# Nanobody mutations against a Spiroplasma ferritin-like protein

Target, a ferritin-like diiron domain-containing protein from Spiroplasma: MDKLILSNLQDYINEHIKMQFKCFNLSKKCDEMGYPGFTHFFQVQAQDEFLHQRRIMNYLLDKGENYEISLIEVDKPQLNTIEDILKEYIKCRSHFAKITDEFTNNAKEKADFTTVKFYEWFAIDFFEEISETNDLLDWIKMSNGNHYAIDKKVSTRENPDTLAVVDPFAPHKD

Starting nanobody, numbered sequentially along the chain: QVQLVESGGGLVQAGGSLRLSCAASGSTEFIPAMGWYRQAPGKQRELVAAIIGTYYTYYADSVKGRFTLSRDNAKNTVYLQMNSLKPEDTAVYYCNVFDDGNYWGQGTQVTVSS

Structure prediction before any mutation:
């Protein structure tokens, strides 16, 4: 594997670890504000990020490559409302879209088409996650401060299936 | 704040073609995702085609091989070329952009007569 492509995938693992810890911090903020449903939602999203890490790790191991976990630093912005929390989460997901695009283009430039195909799963996942989060933000705005119904809706979010990531090319489940 | 300007809708006979355009303004950065949804009367809005960054283009099964999505990143503009149009393609077509939020155009009517 080309050195740049390997470095991009190692960075990608570390970005997903950072996102996992970000989700735990957002969950704690939701609990402080009295939103048990959103507290659960971000805990589920943190589990998703852990599974993303495993998918990338399994890809590198299948290629006979190594990975290292770096020092992880998670910023702590001032967040005062559930709307602030959802906007912060969207910023983080937009960052993933930008780095996934950059890393995919680097793989194309090096003619590493297997890695280009590997990133496709994350592109589809990103699109679905962004769309969902924007819907939640719009519903919060339309609620006129009655966030209870939206909080209850997200309280039923299912935990991800951990077996689904053993194959780095497994498709999205319906 | 991102503002969307849609154009290119109209009335066309079955087998005809239309090209939709959506220009995004008010963003100073690369827009991570752009695409098109449609809503027929009495139906839920459905994803038609989307481009994520420069590396992934999605098409709904009902439009694969007939519709082509393209993007001009310098102008933050997305185009939907619709060929071999069918009456079931009749809908309001909405441009969708994701950047620091989820943004929708006002919609453009596409009507395909039999």
């Amino acid at each position: 594997m080309d050195k740049l492509i390997l470095s991009n995938l190692q960075d990608y693992i570390n970005e997903h670890i950072k996102m996992q810890f970000k989700c735990f911090n957002l969950s704690k903020k939701c609990d402080e504000m009295g939103y048990p449903g959103f507290t659960h939602f971000f805990q589920v999203q943190a589990q998703d990020e852990f599974l993303h890490q495993r998918r990338i790790m399994n890809y590198l191991l299948d290629k006979g490559e190594n990975y290292e976990i770096s020092l992880i630093e998670v910023d702590k912005p001032q967040l005062n409302t559930i709307e602030d929390i959802l906007k912060e989460y969207i910023k983080c997901r937009s960052h993933f879209a930008k780095i996934t695009d950059e890393f995919t283009n680097n793989a194309k430039e090096k003619a590493d088409f297997t890695t280009v195909k590997f990133y496709e799963w994350f592109a589809i996942d990103f699109f679905e996650e962004i769309s969902e989060t924007n819907d939640l933000l719009d519903w919060i705005k339309m609620s006129n401060g009655n966030h209870y119904a939206i909080d209850k809706k997200v309280s039923t979010r299912e935990n991800p299936d951990t077996l689904a990531v053993v194959d780095p090319f497994a498709p999205h489940k319906d | 704040q991102v503002q969307l300007v849609e154009s290119g809708g109209g009335l066309v006979q079955a087998g005809g073609s239309l090209r939709l355009s959506c220009a995004a303004s008010g963003s100073t950065e690369f827009i991570p995702a752009m695409g098109w949804y449609r809503q027929a009367p009495g139906k839920q809005r459905e994803l038609v085609a989307a481009i994520i960054g420069t590396y992934y283009t999605y098409y709904a099964d009902s439009v694969k091989g007939r519709f082509t999505l393209s993007r001009d990143n310098a102008k933050n503009t997305v185009y939907l070329q619709m060929n071999s149009l069918k009456p079931e393609d009749t809908a309001v077509y909405y441009c969708n952009v994701f950047d620091d939020g989820n943004y929708w155009g006002q919609g453009t009517q596409v009507t395909v007569s039999s």

All structures and binding effects described here are computed predictions, not measurements.

## Tyr56Val

What happens when valine replaces the binder's CDR2 Tyr56, which lies against the target's Glu120, Ala123 and Ile124?

Computed binding goes down, so the starting design remains the running best. The candidate has no reliable pose, but valine may be too short to cover this helical patch.

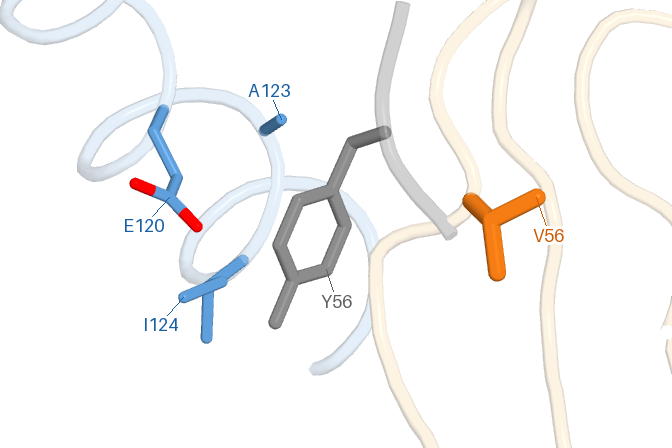
Tyr56Val overlaid on the earlier pose, with the old side chain gray, the new one orange, and target Glu120, Ala123 and Ile124 blue. Only one of the repeated predictions is pictured each time, with dashes for its possible hydrogen bonds; the text goes by what most predictions agree on, which may be fewer bonds.

## Tyr55Asp

The binder's neighboring Tyr55 rests on target Thr104. How does aspartate fare there?

The candidate is a poorer predicted binder and cannot be placed with confidence. Losing the ring probably costs packing, and a negative charge may sit badly near target Asp101.

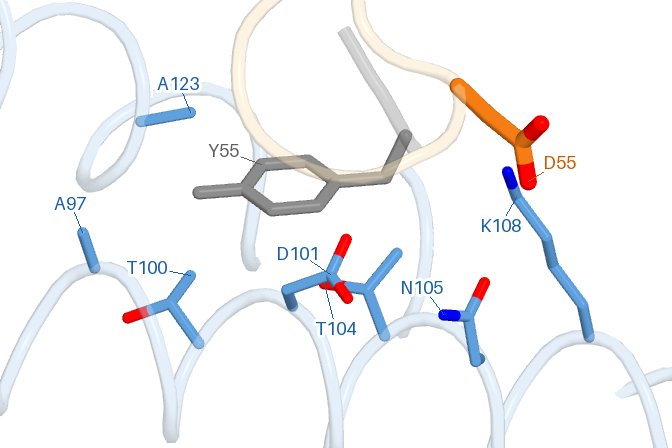
Tyr55Asp overlaid on the earlier pose, near target Asp101, Thr104 and Asn105.

## Phe30Asp

In the binder's CDR1, Phe30 leans on target Asp101. What does changing it to aspartate do?

This is predicted to weaken binding. The pose is uncertain, though replacing a broad ring with an acid beside another acid is a plausible cause.

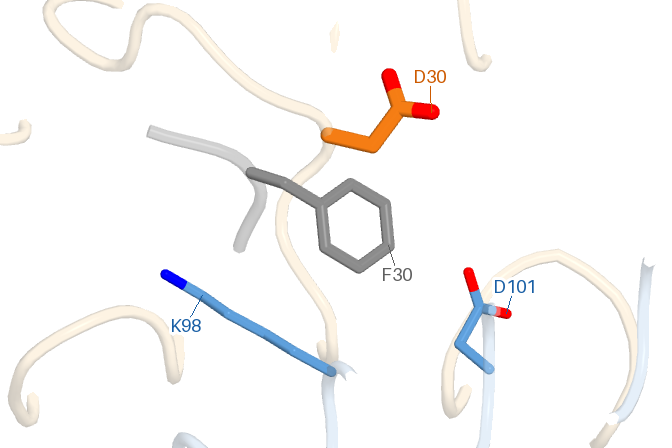
Phe30Asp beside target Lys98 and Asp101.

## Tyr56Lys

How does lysine compare with the binder's Tyr56 against target Glu120, Ala123 and Ile124?

It brings a large predicted loss and no dependable pose. Lysine could in principle pair with Glu120, but a flexible, charged chain seems a poor substitute for a flat ring on this partly nonpolar surface.

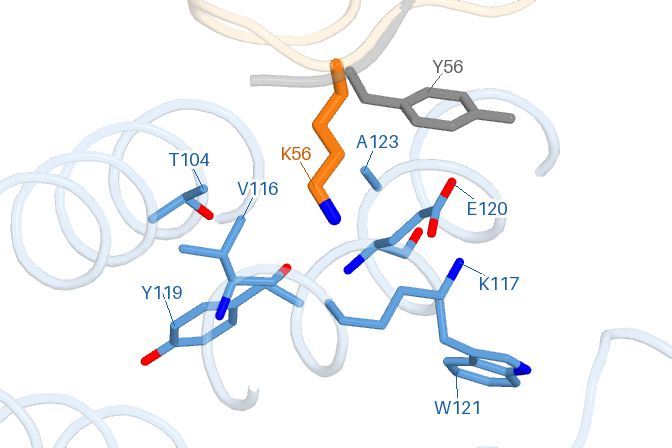
Tyr56Lys overlaid on the earlier pose, near target Lys117, Glu120 and Ala123.

## Ala33Trp

The binder's Ala33, in CDR1, touches target Phe127. What comes of enlarging it to tryptophan?

Computed binding is about the same, and the mutation is not kept. Trp33 contacts both Phe127 and Ile130 on the target, but the binder's Ala50 loses touch with Phe127, so the effects may cancel.

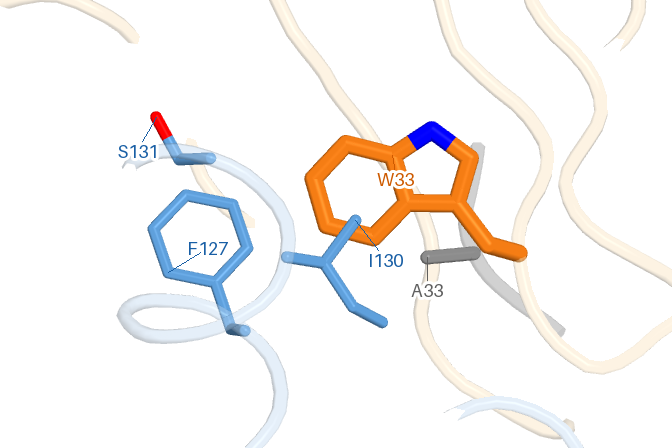
Ala33Trp beside target Phe127, Ile130 and Ser131.

## Tyr56Ile

What if isoleucine takes the place of the binder's Tyr56 over target Glu120, Ala123 and Ile124?

The result is a predicted loss, with the pose unresolved. Taken with valine and lysine, this suggests the site needs tyrosine's ring or hydroxyl, beyond simple hydrophobicity or length.

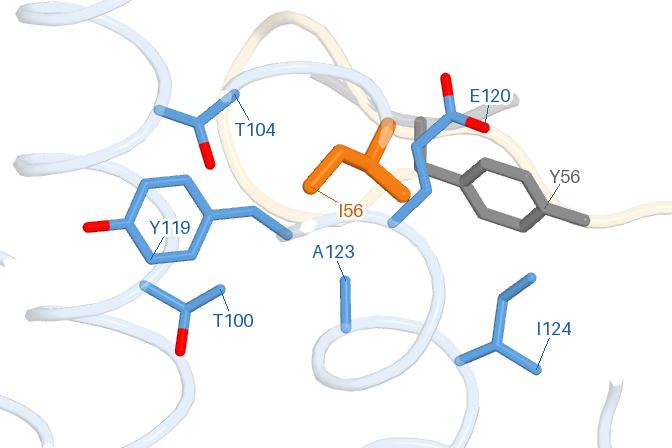
Tyr56Ile among target Glu120, Ala123 and Ile124.

## Tyr55Asn

Where the binder's Tyr55 meets target Thr104, what does asparagine do?

Computed binding falls, and no trustworthy pose emerges. Since neutral asparagine loses ground as aspartate does, the missing aromatic side chain is a likelier explanation than charge alone.

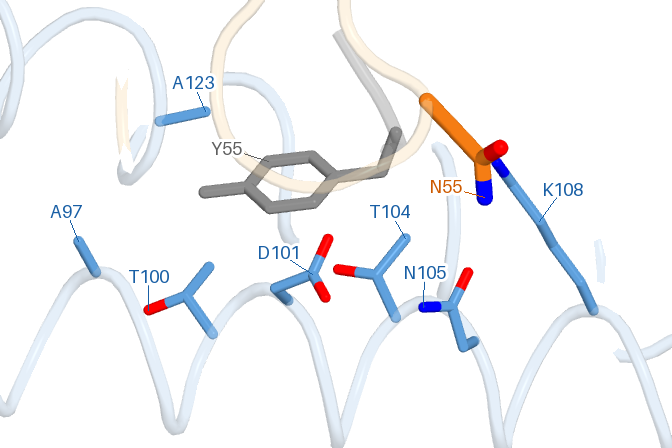
Tyr55Asn overlaid on the earlier pose, near target Asp101, Thr104 and Asn105.

## Thr54Phe

The binder's Thr54, in CDR2, hydrogen-bonds to target Asp101 and Asn105, and its backbone also bonds to Asp101. How does phenylalanine fare?

It makes a poorer predicted binder whose placement is unclear. Phenylalanine has no hydroxyl for these polar partners, and its bulk may disturb the backbone bond.

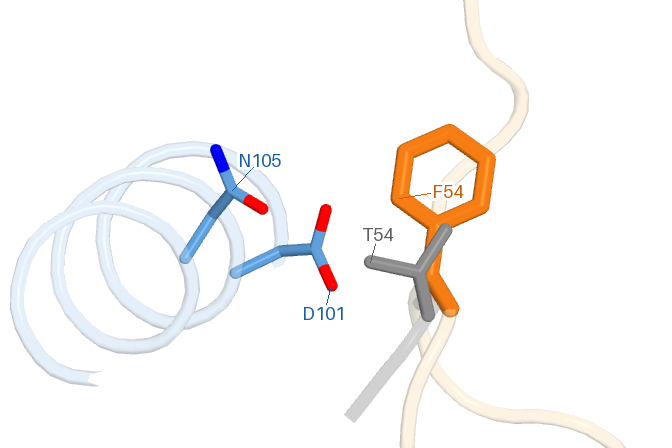
Thr54Phe beside target Asp101 and Asn105.

## Gly101Tyr

In CDR3, the binder's Gly101 only grazes target Ile90. What follows from putting tyrosine there?

The mutation is predicted to weaken binding. With no reliable pose the cause is open: the ring may not fit, or the loop may need glycine's flexibility.

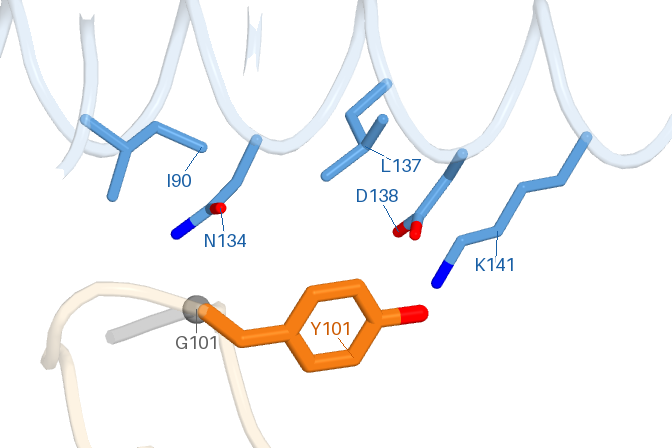
Gly101Tyr overlaid on the earlier pose, near target Ile90, Asn134 and Asp138.

## Gly101Thr

And what if threonine replaces the binder's Gly101, at the edge of target Ile90?

Computed binding drops here too, again without a settled pose. That both a modest and a large side chain do poorly suggests the loop relies on a backbone shape that suits glycine.

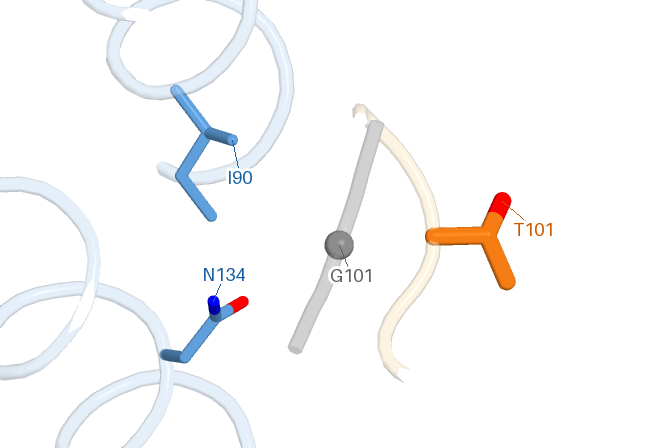
Gly101Thr beside target Ile90 and Asn134.

## Asp100Tyr

The binder's Asp100, also in CDR3, just brushes target Ile90. What does tyrosine change?

Predicted binding is essentially unchanged, so the starting design stays. Tyr100 rests against target Lys91, and binder Phe30 picks up target Lys98, yet these added contacts bring no clear benefit.

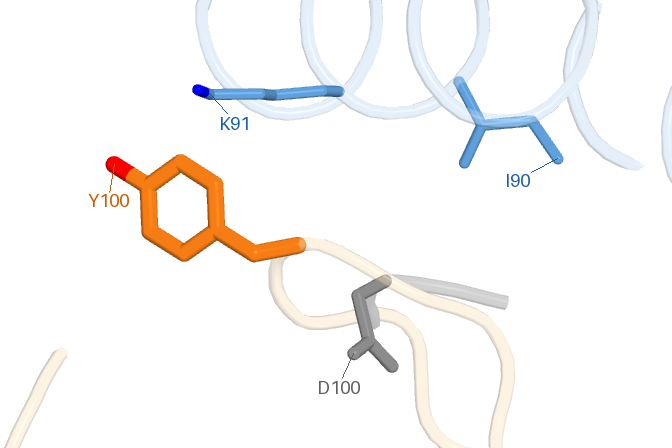
Asp100Tyr beside target Ile90 and Lys91.

## Pro32Val

The binder's Pro32 sits in CDR1 against target Ala97. How does valine compare?

It gives a predicted gain and becomes the running best. Val32 touches target Ser94 as well as Ala97. The binder's Phe30 adds contacts with target Ala97 and Lys98, and its Tyr55 hydrogen-bonds to target Asn105. Removing proline's backbone constraint may let the loops settle more closely along this helix.

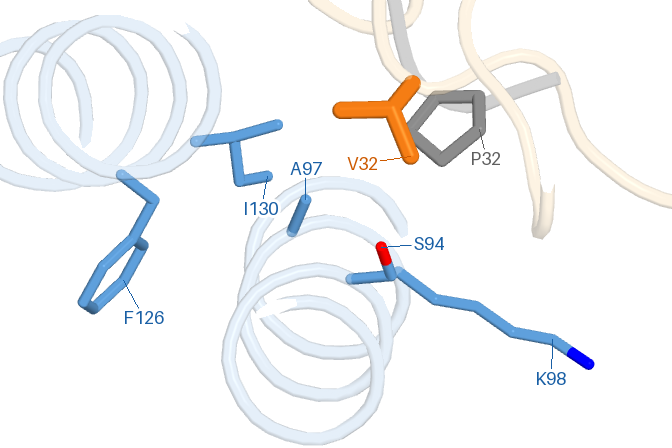
Pro32Val beside target Ser94, Ala97 and Lys98.

## Ile52Thr

With Val32 in place, the binder's Ile52 in CDR2 nestles against target Ala123, Ile124 and Phe127. What does threonine do there?

Computed binding goes down sharply. The pose shifts, leaving Thr52 against target Phe126 and Phe127. Some contacts form elsewhere, but binder Phe30 leaves target Ala97 and Asp101, and binder Thr54 loses its backbone bond to Asp101. A smaller, polar residue probably anchors poorly in this hydrophobic patch.

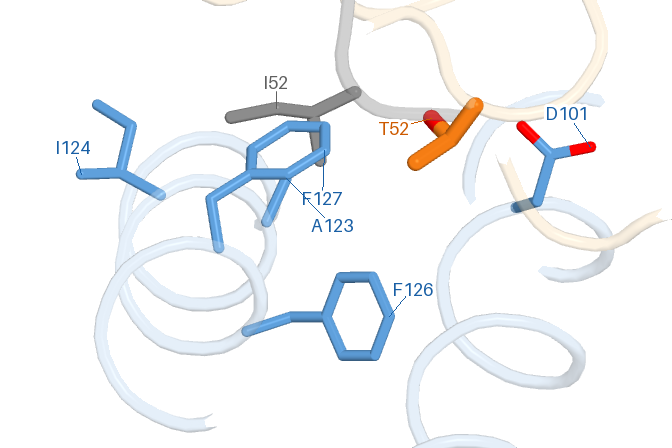
Ile52Thr among target Ala123, Ile124, Phe126 and Phe127.

## Tyr58Lys

The binder's Tyr58, in CDR2, makes only glancing contact with target Glu128. What is the effect of lysine?

The candidate is a much better predicted binder, and Lys58 joins Val32 in the running best. It forms a salt bridge with Glu128, which likely explains the gain: a ring with little contact gives way to a complementary charge.

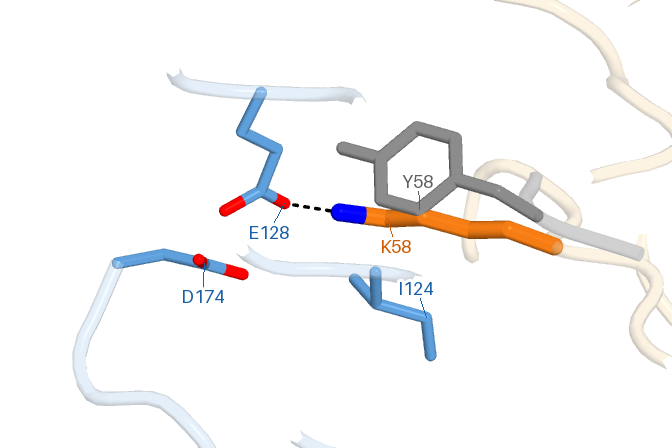
Tyr58Lys near target Ile124, Glu128 and Asp174.

## Phe98Tyr

In CDR3, the binder's Phe98 lies on target Ile130. Does adding a hydroxyl to make tyrosine matter?

Computed binding holds about level, and phenylalanine stays. Tyr98 keeps the Ile130 contact, suggesting that the shared ring does the work.

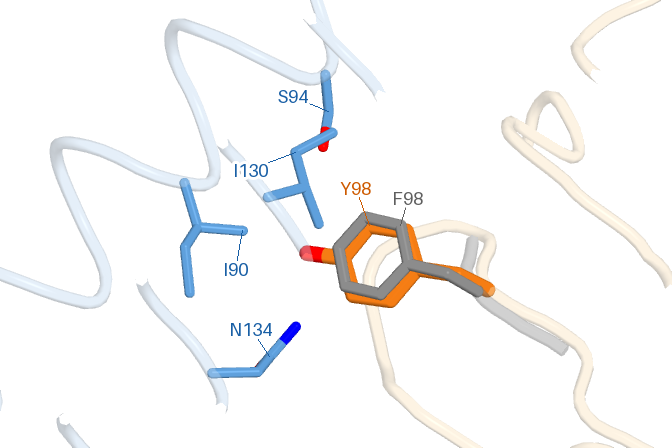
Phe98Tyr among target Ile90, Ser94, Ile130 and Asn134.

## Tyr56Val alongside Val32 and Lys58

The binder's Tyr56 now touches target Thr104, Tyr119, Glu120 and Ala123, and hydrogen-bonds to Thr104 and the backbone of Val116 and Glu120. How does valine fare in this setting?

The predicted loss is large, and the candidate cannot be reliably placed. Valine has neither tyrosine's reach nor its hydroxyl, so it probably gives up both the packing and the hydrogen bonds.

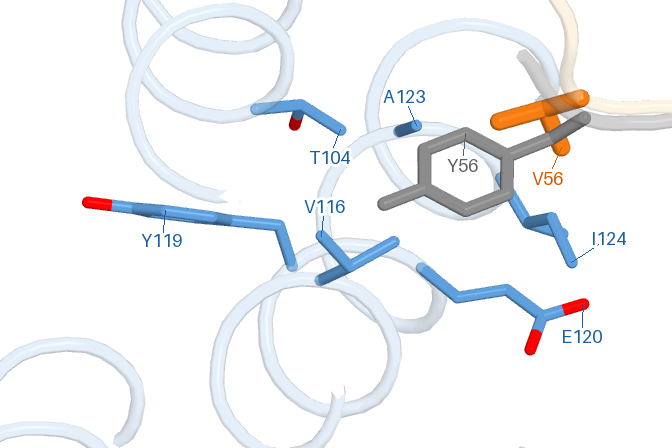
Tyr56Val overlaid on the earlier pose, near target Thr104, Val116, Tyr119 and Glu120.

## Asp100Gly

In the running best, the binder's Asp100 has no consistent contact with the target. What happens when it becomes glycine?

This is predicted to strengthen binding, and the mutation is carried forward. Gly100 only skims target Ser94, while binder Lys58 gains a salt bridge to target Asp174. Local contacts do not explain the gain. Tyrosine also removed the charge, without benefit in an earlier design, so added loop flexibility may contribute.

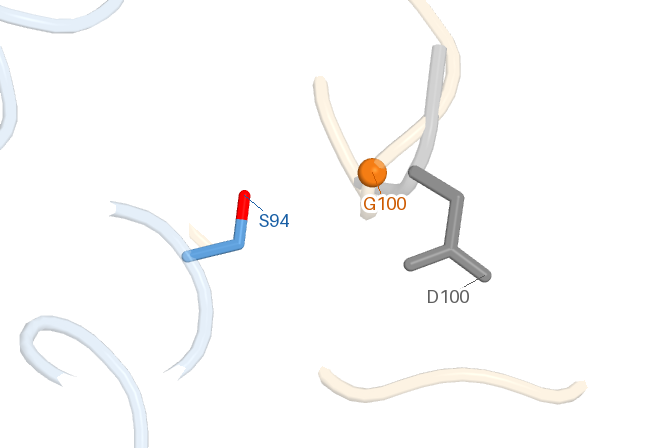
Asp100Gly near target Ser94.

## Ala50Ile

The binder's Ala50, in CDR2, touches target Phe127. What does isoleucine do in its place?

Computed binding falls steeply, and alanine stays. Ile50 still meets Phe127, as binder Val32 and Phe98 now do too. However, binder Leu47 loses Phe127, Lys58 loses its bridge to target Asp174, and Phe98 leaves target Ile90. The extra bulk probably crowds Phe127 and unsettles the surrounding fit.

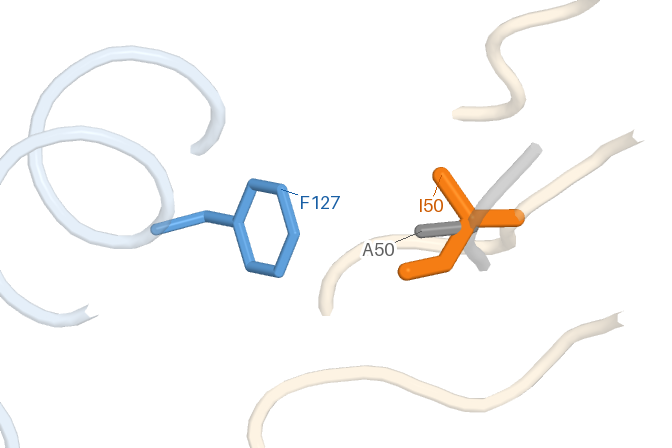
Ala50Ile beside target Phe127.

## The resulting design

The best design overall carries Pro32Val, Tyr58Lys and Asp100Gly. It is a far better predicted binder than the starting nanobody, and its interface is modelled with confidence.

Final sequence: QVQLVESGGGLVQAGGSLRLSCAASGSTEFIVAMGWYRQAPGKQRELVAAIIGTYYTKYADSVKGRFTLSRDNAKNTVYLQMNSLKPEDTAVYYCNVFDGGNYWGQGTQVTVSS

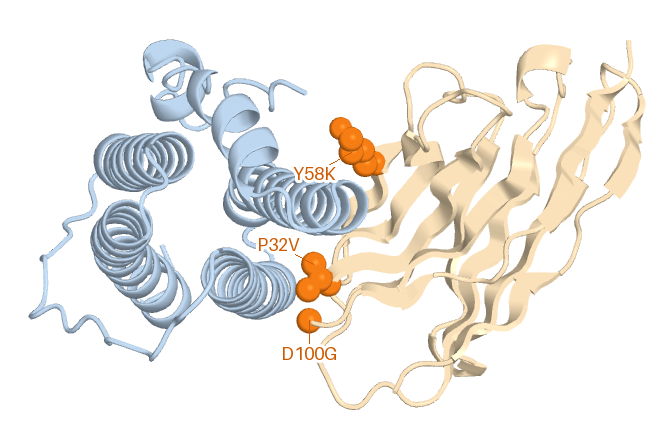
The final complex, with the target pale blue, the binder pale orange and the side chains that differ from the start as orange spheres.

## What does this target want from a binder?

The predictions favor a close nonpolar fit around target Phe127, supplied by the binder's Ala33, Leu47, Ala50 and Ile52. Position 50 does better small and position 52 hydrophobic, while extra bulk at 33 adds nothing clear. Nearby, either phenylalanine or tyrosine at binder position 98 covers target Ile130.

Along the target helix from Ser94 to Lys108, they favor the binder's Phe30 and Val32 for packing, Thr54 for hydrogen bonds to target Asp101, and Tyr55 for contact with target Thr104 and Asn105. The binder's Tyr56 spans target Thr104 and the helix bearing Glu120, and outperforms every replacement tried.

They also favor lysine at binder position 58, facing target Glu128 and Asp174, and glycine at binder positions 100 and 101. The binder's Asp61 remains near the like-charged target Asp174, a possible repulsion that is untested.

The changes to avoid, by these predictions, are stripping the rings from binder positions 30, 55 or 56, putting a polar residue at 52, adding bulk at 50 or 54, and giving 101 a side chain.